# Design review: a nanobody against an archaeal DUF5615 domain-containing protein

Target, a DUF5615 domain-containing protein from Archaea: MEERFLLDENVPVSIIEFLRRKGFQARRVTEAAGRGVSNGHVVDLAARSGEVILTLDSDFLIPRFNQTTKVIVVDVHPRTPPVVTQLLERYLEDCLSLLKTTKVVRVTKTGPILAENQ

Starting nanobody, numbered sequentially along the chain: QVQLVESGGGSVQAGGSLRLSCAASGSFIRMDVVGWYRQAPGKQRELVAAISRRGVALYADFVKGRFTISRDNAKNTVYLQMNSLKPEDTAVYYCKAIITNLLNLGDTGTYWGQGTQVTVSS

Here is the predicted structure of the unmutated complex.
Amino acid sequence: MEERFLLDENVPVSIIEFLRRKGFQARRVTEAAGRGVSNGHVVDLAARSGEVILTLDSDFLIPRFNQTTKVIVVDVHPRTPPVVTQLLERYLEDCLSLLKTTKVVRVTKTGPILAENQ
Amino acid sequence: QVQLVESGGGSVQAGGSLRLSCAASGSFIRMDVVGWYRQAPGKQRELVAAISRRGVALYADFVKGRFTISRDNAKNTVYLQMNSLKPEDTAVYYCKAIITNLLNLGDTGTYWGQGTQVTVSS
């Protein structure tokens, strides 16, 4: 697996271990740049490194945050580590494939959907 | 050379149906992800639907259950079934495919079809 992930501050820490078990490189924004980094700075970091942003923050659906890098937005409730992990176990490979056709994918309990603005 | 051939466009009254096809020509190729896009005059091209290699589909919100994307890997063909068509669906529809050359692994390219016109009259 060649994809590399940048995990937004609000993503549960256990998701890093899940991604590494799947053969991906992953790091947290807090490790790369500290706490409280703006969404725009997160995008700049990911774009420079060629990383895919993994986030629970729906603000990344706003177009200015997904023009220069690829984003997966996990949209599930409850947003606990087990639920997020189960969703990614089911759909992550398909999300990465679909990101070859679009910049942002929102993944829900029923599967990936094209990001829509709210 | 690998080519994408779109077909199935045409004119239909509102409420009607059309089925678009996107076929990849060539031997020893595999269609990976495929997307259908559309572009109306004066508007930017937008994704309508996409389908992963495993058959997992992604739809734009404006589709609202009216369109279904599917694939037949044996024929290297992807379909877009469009039901309950509305005048605002009028556009040129394009397929985009990521295609891998099975004789030269790592030789992966992005291909676009020429576009097929869909016109929905009220």

None of these binders was made or assayed; all structures and binding effects are predictions.

## 1. R54S

The CDR2 mutation R54S left predicted affinity about the same. Arginine had formed a salt bridge with target D94 and a hydrogen bond to the backbone of target R90. Serine hydrogen-bonded to D94 instead, which may have offset the loss. The starting design remained the parent sequence.

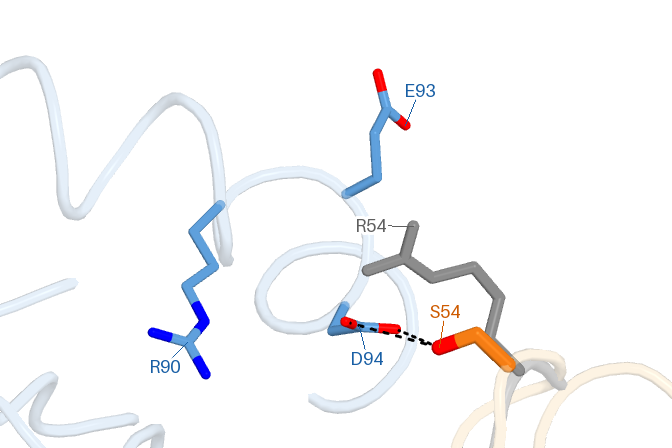
R54S beside target R90, E93 and D94, with the old side chain in gray, the new one in orange and target residues in blue. Here and below, any dashes link polar atoms that lie close in one sampled model; the description keeps to bonds found in a majority of the models.

## 2. L58Y

L58Y, also in CDR2, was predicted to impair binding and was dropped. Leucine had rested on a hydrophobic patch formed by the target's helix residue L98 and strand residues I113 and L114. The variant could not be placed reliably, so crowding by the larger ring is only a possible explanation.

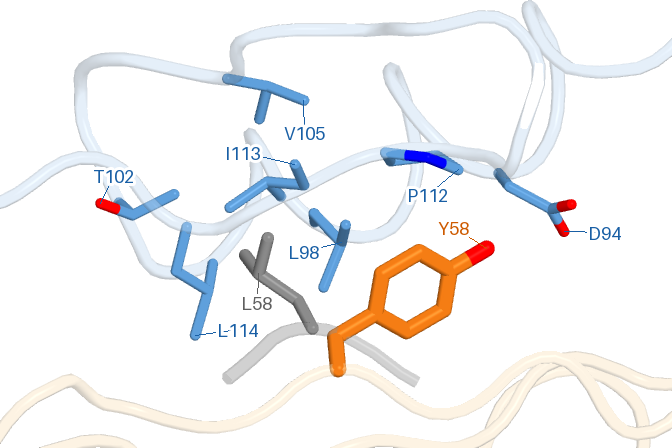
L58Y with nearby target residues, including L98, P112, I113 and L114.

## 3. I98W

With I98W in CDR3, computed binding held steady. Both side chains lay against target K100, and the larger one brought no evident benefit. Binder D32 gained a hydrogen bond to target S97, while binder K96 lost its bond to the K100 backbone. The mutation was not kept.

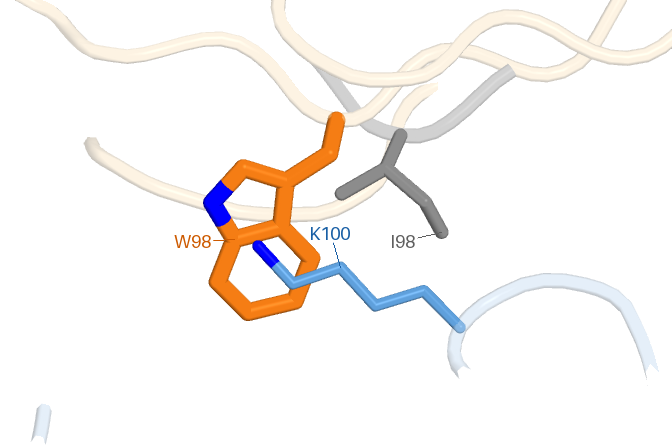
I98W next to target K100.

## 4. L58K

The L58K variant underperformed the parent sequence in silico. No dependable binding geometry emerged, but a charged amine would plausibly be costly to bury where leucine had met target L98, I113 and L114.

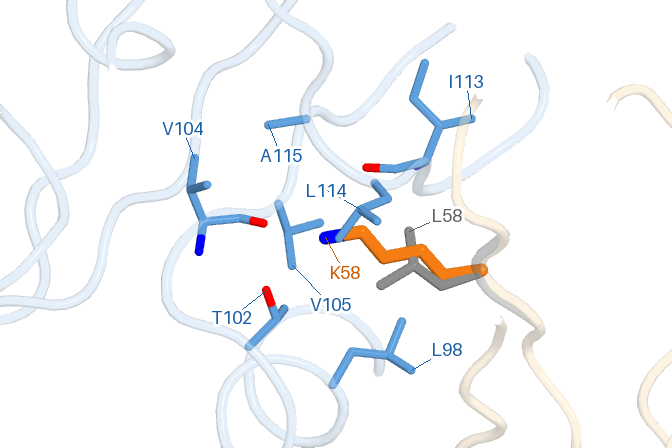
L58K laid onto the parent's pose, near target L98, I113 and L114.

## 5. S52K

S52K in CDR2 was predicted to destabilize the complex and was discarded. Serine had sat against target D94 and hydrogen-bonded to it. Although lysine complements that residue's charge, it may be too long for such close quarters; its actual placement was uncertain.

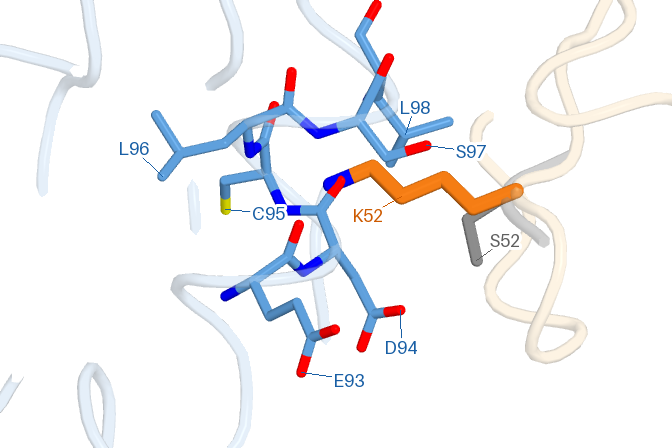
S52K superimposed on the parent's pose, near target E93, D94, S97 and L98.

## 6. L58F

Predicted affinity was lower with L58F, so leucine stayed. The variant's contacts could not be assigned with confidence. Because phenylalanine lacks tyrosine's hydroxyl yet also fell behind, the ring itself probably fitted poorly against target L98, I113 and L114.

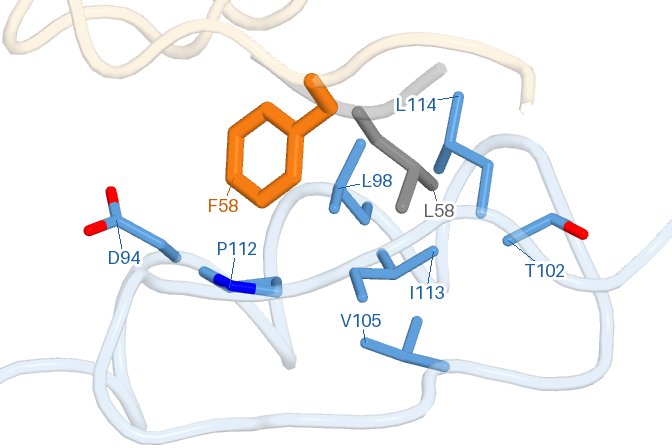
L58F among target residues including L98, P112, I113 and L114.

## 7. V56T

Computed binding went down with V56T in CDR2, and the mutation was set aside. Valine had made contact with target D94 and P112, whereas threonine's placement was unresolved. The two are nearly the same size, which suggests that exchanging a methyl for a hydroxyl spoiled a useful nonpolar contact.

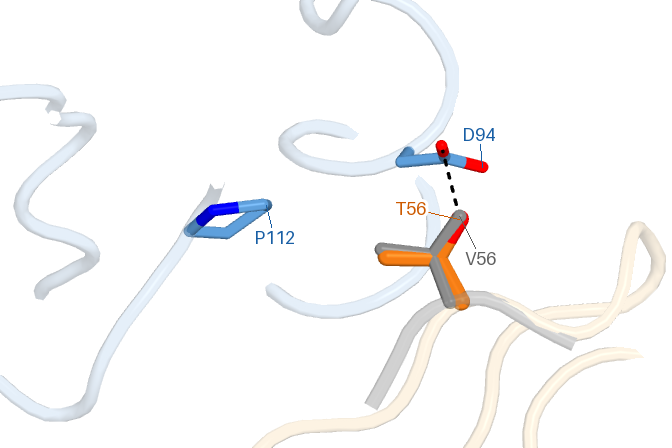
V56T beside target D94 and P112.

## 8. S52D

S52D was predicted to impair binding relative to the parent sequence. It replaced the hydrogen-bond donor facing target D94 with another carboxylate. Charge repulsion is a reasonable inference, though there was no trustworthy structure to confirm it.

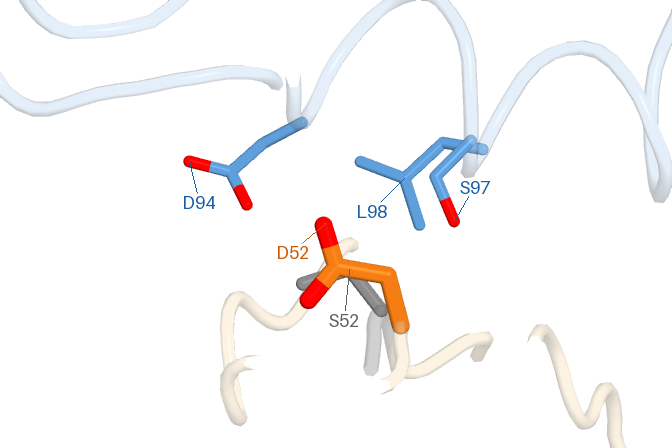
S52D overlaid on the parent's pose, with target D94, S97 and L98.

## 9. K96I

The CDR3 mutation K96I underperformed in silico and was not retained. Lysine had hydrogen-bonded to the backbone of target K100, which an isoleucine side chain cannot do. That bond had also vanished in I98W without a net penalty, however, and this variant's binding mode was uncertain, so the cause remained unclear.

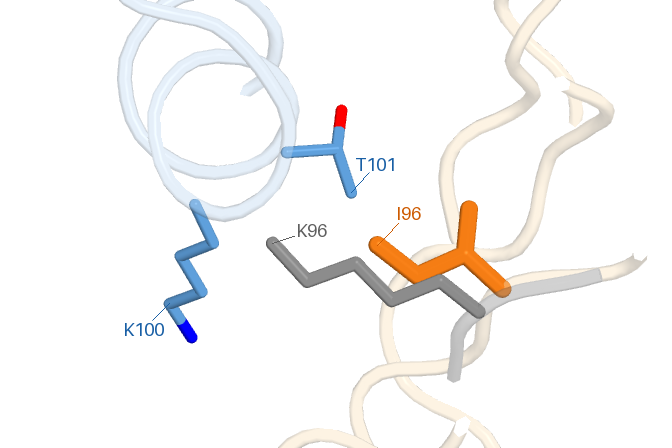
K96I near target K100 and T101.

## 10. N104S

N104S in CDR3 made no appreciable difference to predicted affinity. Neither asparagine nor serine touched the target consistently, and the parent sequence stayed as it was.

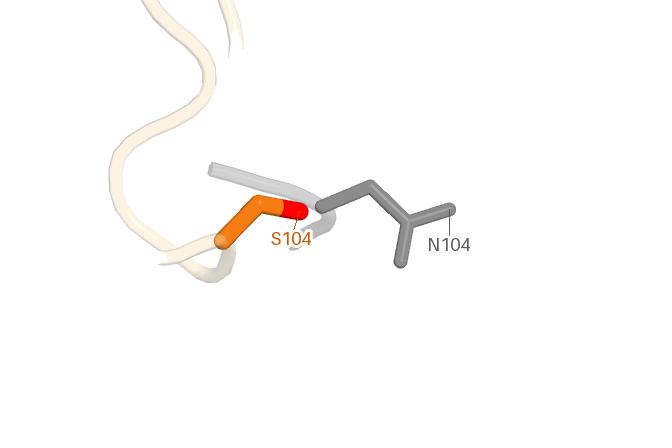
N104S, with no target residue close enough to be drawn.

## 11. L58S

L58S was predicted to destabilize the complex and was rejected. The variant had no well-defined docking arrangement. Serine's polar hydroxyl was probably a poor partner for target L98, I113 and L114, the nonpolar surface that leucine had covered.

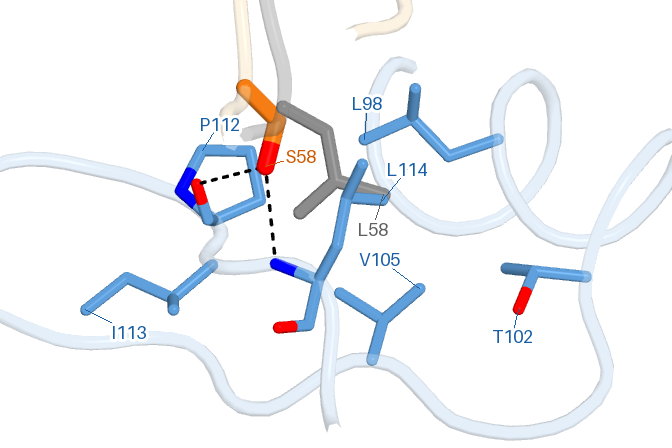
L58S with target residues including L98, I113 and L114.

## 12. L58I

Predicted affinity was much higher with L58I. Isoleucine kept the contacts with target L98, I113 and L114 and added P112, so branching closer to the backbone may have suited the patch better.

The surrounding interface also shifted. Binder D32 gained a hydrogen bond to target S97 and a contact with target K100, and the binder's framework residue Y37 gained a further hydrogen bond to target T101. Binder A50 lost contact with T101, and binder K96 lost its bond to the K100 backbone. This variant became the parent sequence.

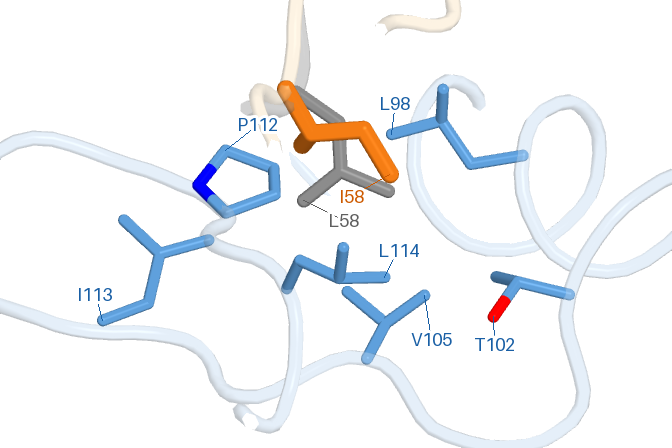
L58I with target residues including L98, P112, I113 and L114.

## 13. R54E

R54E sent computed binding sharply down and was not carried forward. In the new parent sequence, arginine had lain against target E93 and D94, formed salt bridges with both and hydrogen-bonded to the backbone of target R90. Glutamate only grazed D94, and the salt bridge from binder R53 to E93 disappeared as well. Since serine had been tolerated here in the starting design, repulsion from the acidic pair seems a likelier cause than the loss of arginine alone.

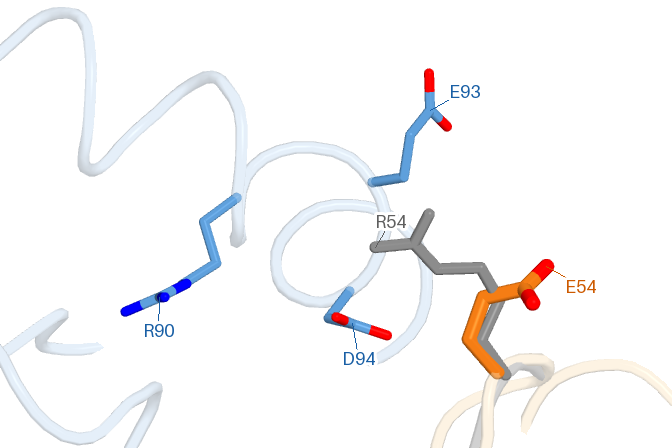
R54E beside target R90, E93 and D94.

## 14. I58H

The I58H variant underperformed the parent sequence in silico by a wide margin. Isoleucine's contacts with target L98, P112, I113 and L114 gave way to an uncertain binding mode. Histidine is both aromatic and polar, and either property could have clashed with this patch.

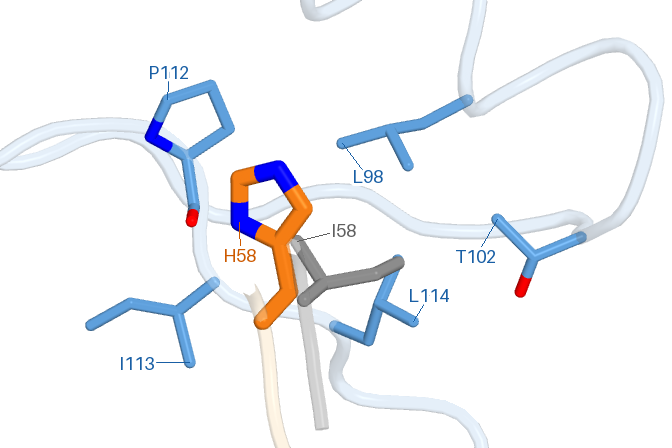
I58H near target L98, T102, P112, I113 and L114.

## 15. I58A

I58A was predicted to improve binding. Despite its size, alanine still touched target L98, P112, I113 and L114. Binder A50 now met target L114, and binder Y59 formed a backbone-to-backbone hydrogen bond with that same residue. Packing was lost between binder S52 and target L98, and between binder R54 and target D94.

A lone methyl group may have let CDR2 approach the target strand closely enough for the backbones to pair, while keeping the contact nonpolar, as serine would not. This variant became the parent sequence.

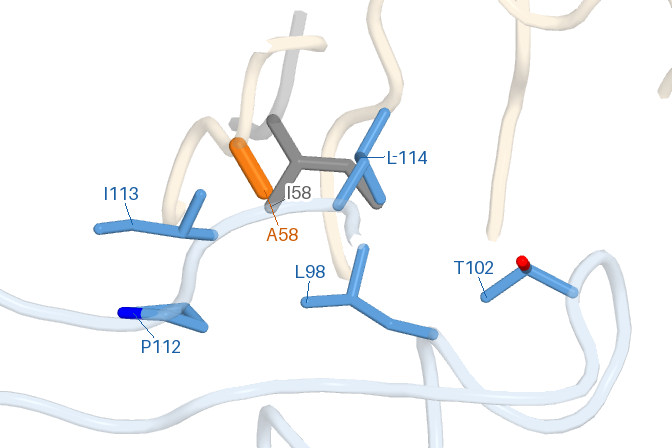
I58A near target L98, T102, P112, I113 and L114.

## 16. N101P

Computed binding was essentially unchanged by N101P in CDR3. Neither residue had a lasting contact with the target. Hydrogen bonds appeared from binder D61 to target Q118 and from binder K96 to target T101, but they brought no clear advantage, and the mutation was not kept.

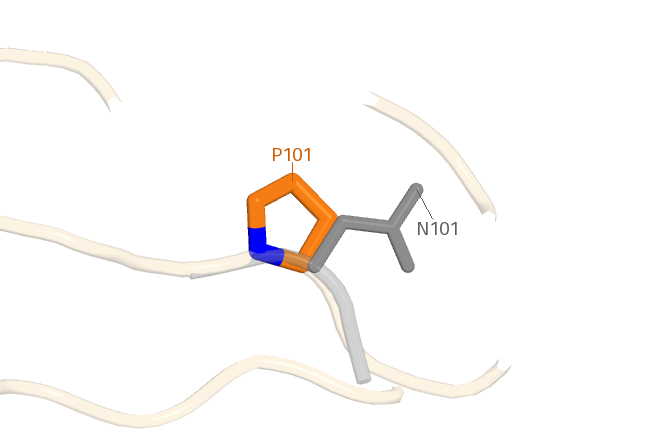
N101P, with no target residue near enough to appear.

## 17. A58P

A58P was predicted to destabilize the complex severely, and alanine was retained. Proline still touched target L98, I113 and L114 but no longer P112. Target L114 lost both its backbone hydrogen bond with binder Y59 and its contact with binder A50, and the backbone hydrogen bond from binder R53 to target S97 also went. Proline's constrained ring probably distorted the CDR2 backbone that supported these interactions.

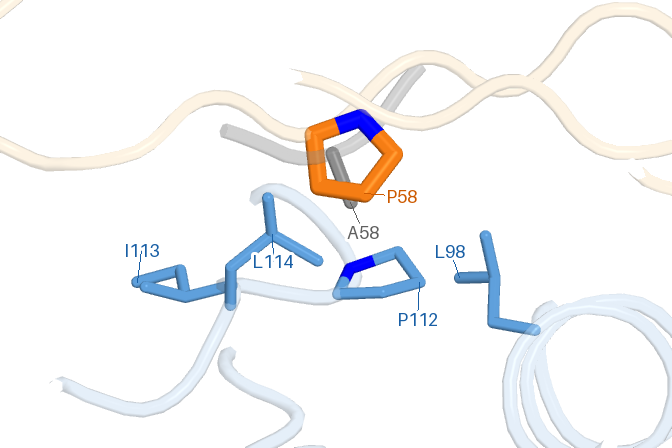
A58P beside target L98, P112, I113 and L114.

## The final design

The best design came from variant 15. It differed from the start only by L58A, reached through isoleucine, and its predicted affinity was far higher, with a confidently modelled interface.

Final sequence: QVQLVESGGGSVQAGGSLRLSCAASGSFIRMDVVGWYRQAPGKQRELVAAISRRGVAAYADFVKGRFTISRDNAKNTVYLQMNSLKPEDTAVYYCKAIITNLLNLGDTGTYWGQGTQVTVSS

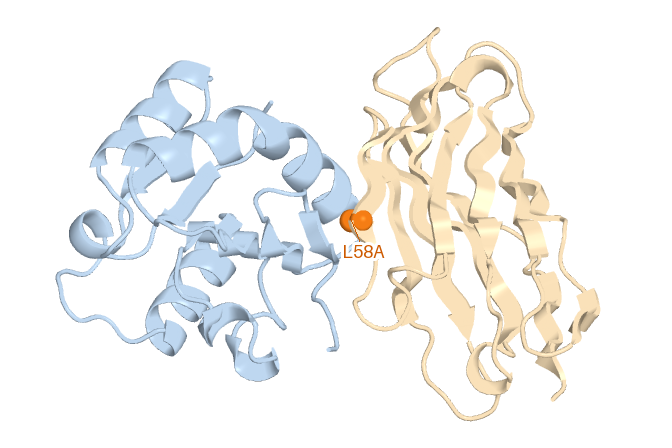
The whole final complex, with the target in pale blue, the binder in pale orange and the L58A side chain as orange spheres.

## What this target wants from a binder

The predictions favored a compact, nonpolar side chain at binder position 58, facing target L98 and the P112 to L114 strand. Alanine did best, accompanied by backbone pairing between binder Y59 and target L114, and isoleucine came next. Aromatic residues, lysine, serine and proline were all disfavored there.

At the target's acidic E93 and D94, the predictions favored keeping binder S52, a small hydrogen-bond donor, over lysine or aspartate. Binder R53 and R54 supplied salt bridges; position 54 tolerated serine in the starting design, but glutamate was later strongly disfavored. Binder position 56, which finally lay against target Y91, D94 and P112, did better with nonpolar valine than with threonine.

The rest of the modelled interface rested largely on untested positions: binder D32, V33 and Y37 along the target helix from S97 to T101, and binder L47 and A50 on target L114. Binder position 98 accepted either isoleucine or tryptophan against target K100, lysine was preferred to isoleucine at binder position 96, and the mutations at binder positions 101 and 104 made little difference. Overall, the predictions favored a close-fitting CDR2 that avoids bulk and polarity at the hydrophobic patch and keeps negative charge away from the acidic pair.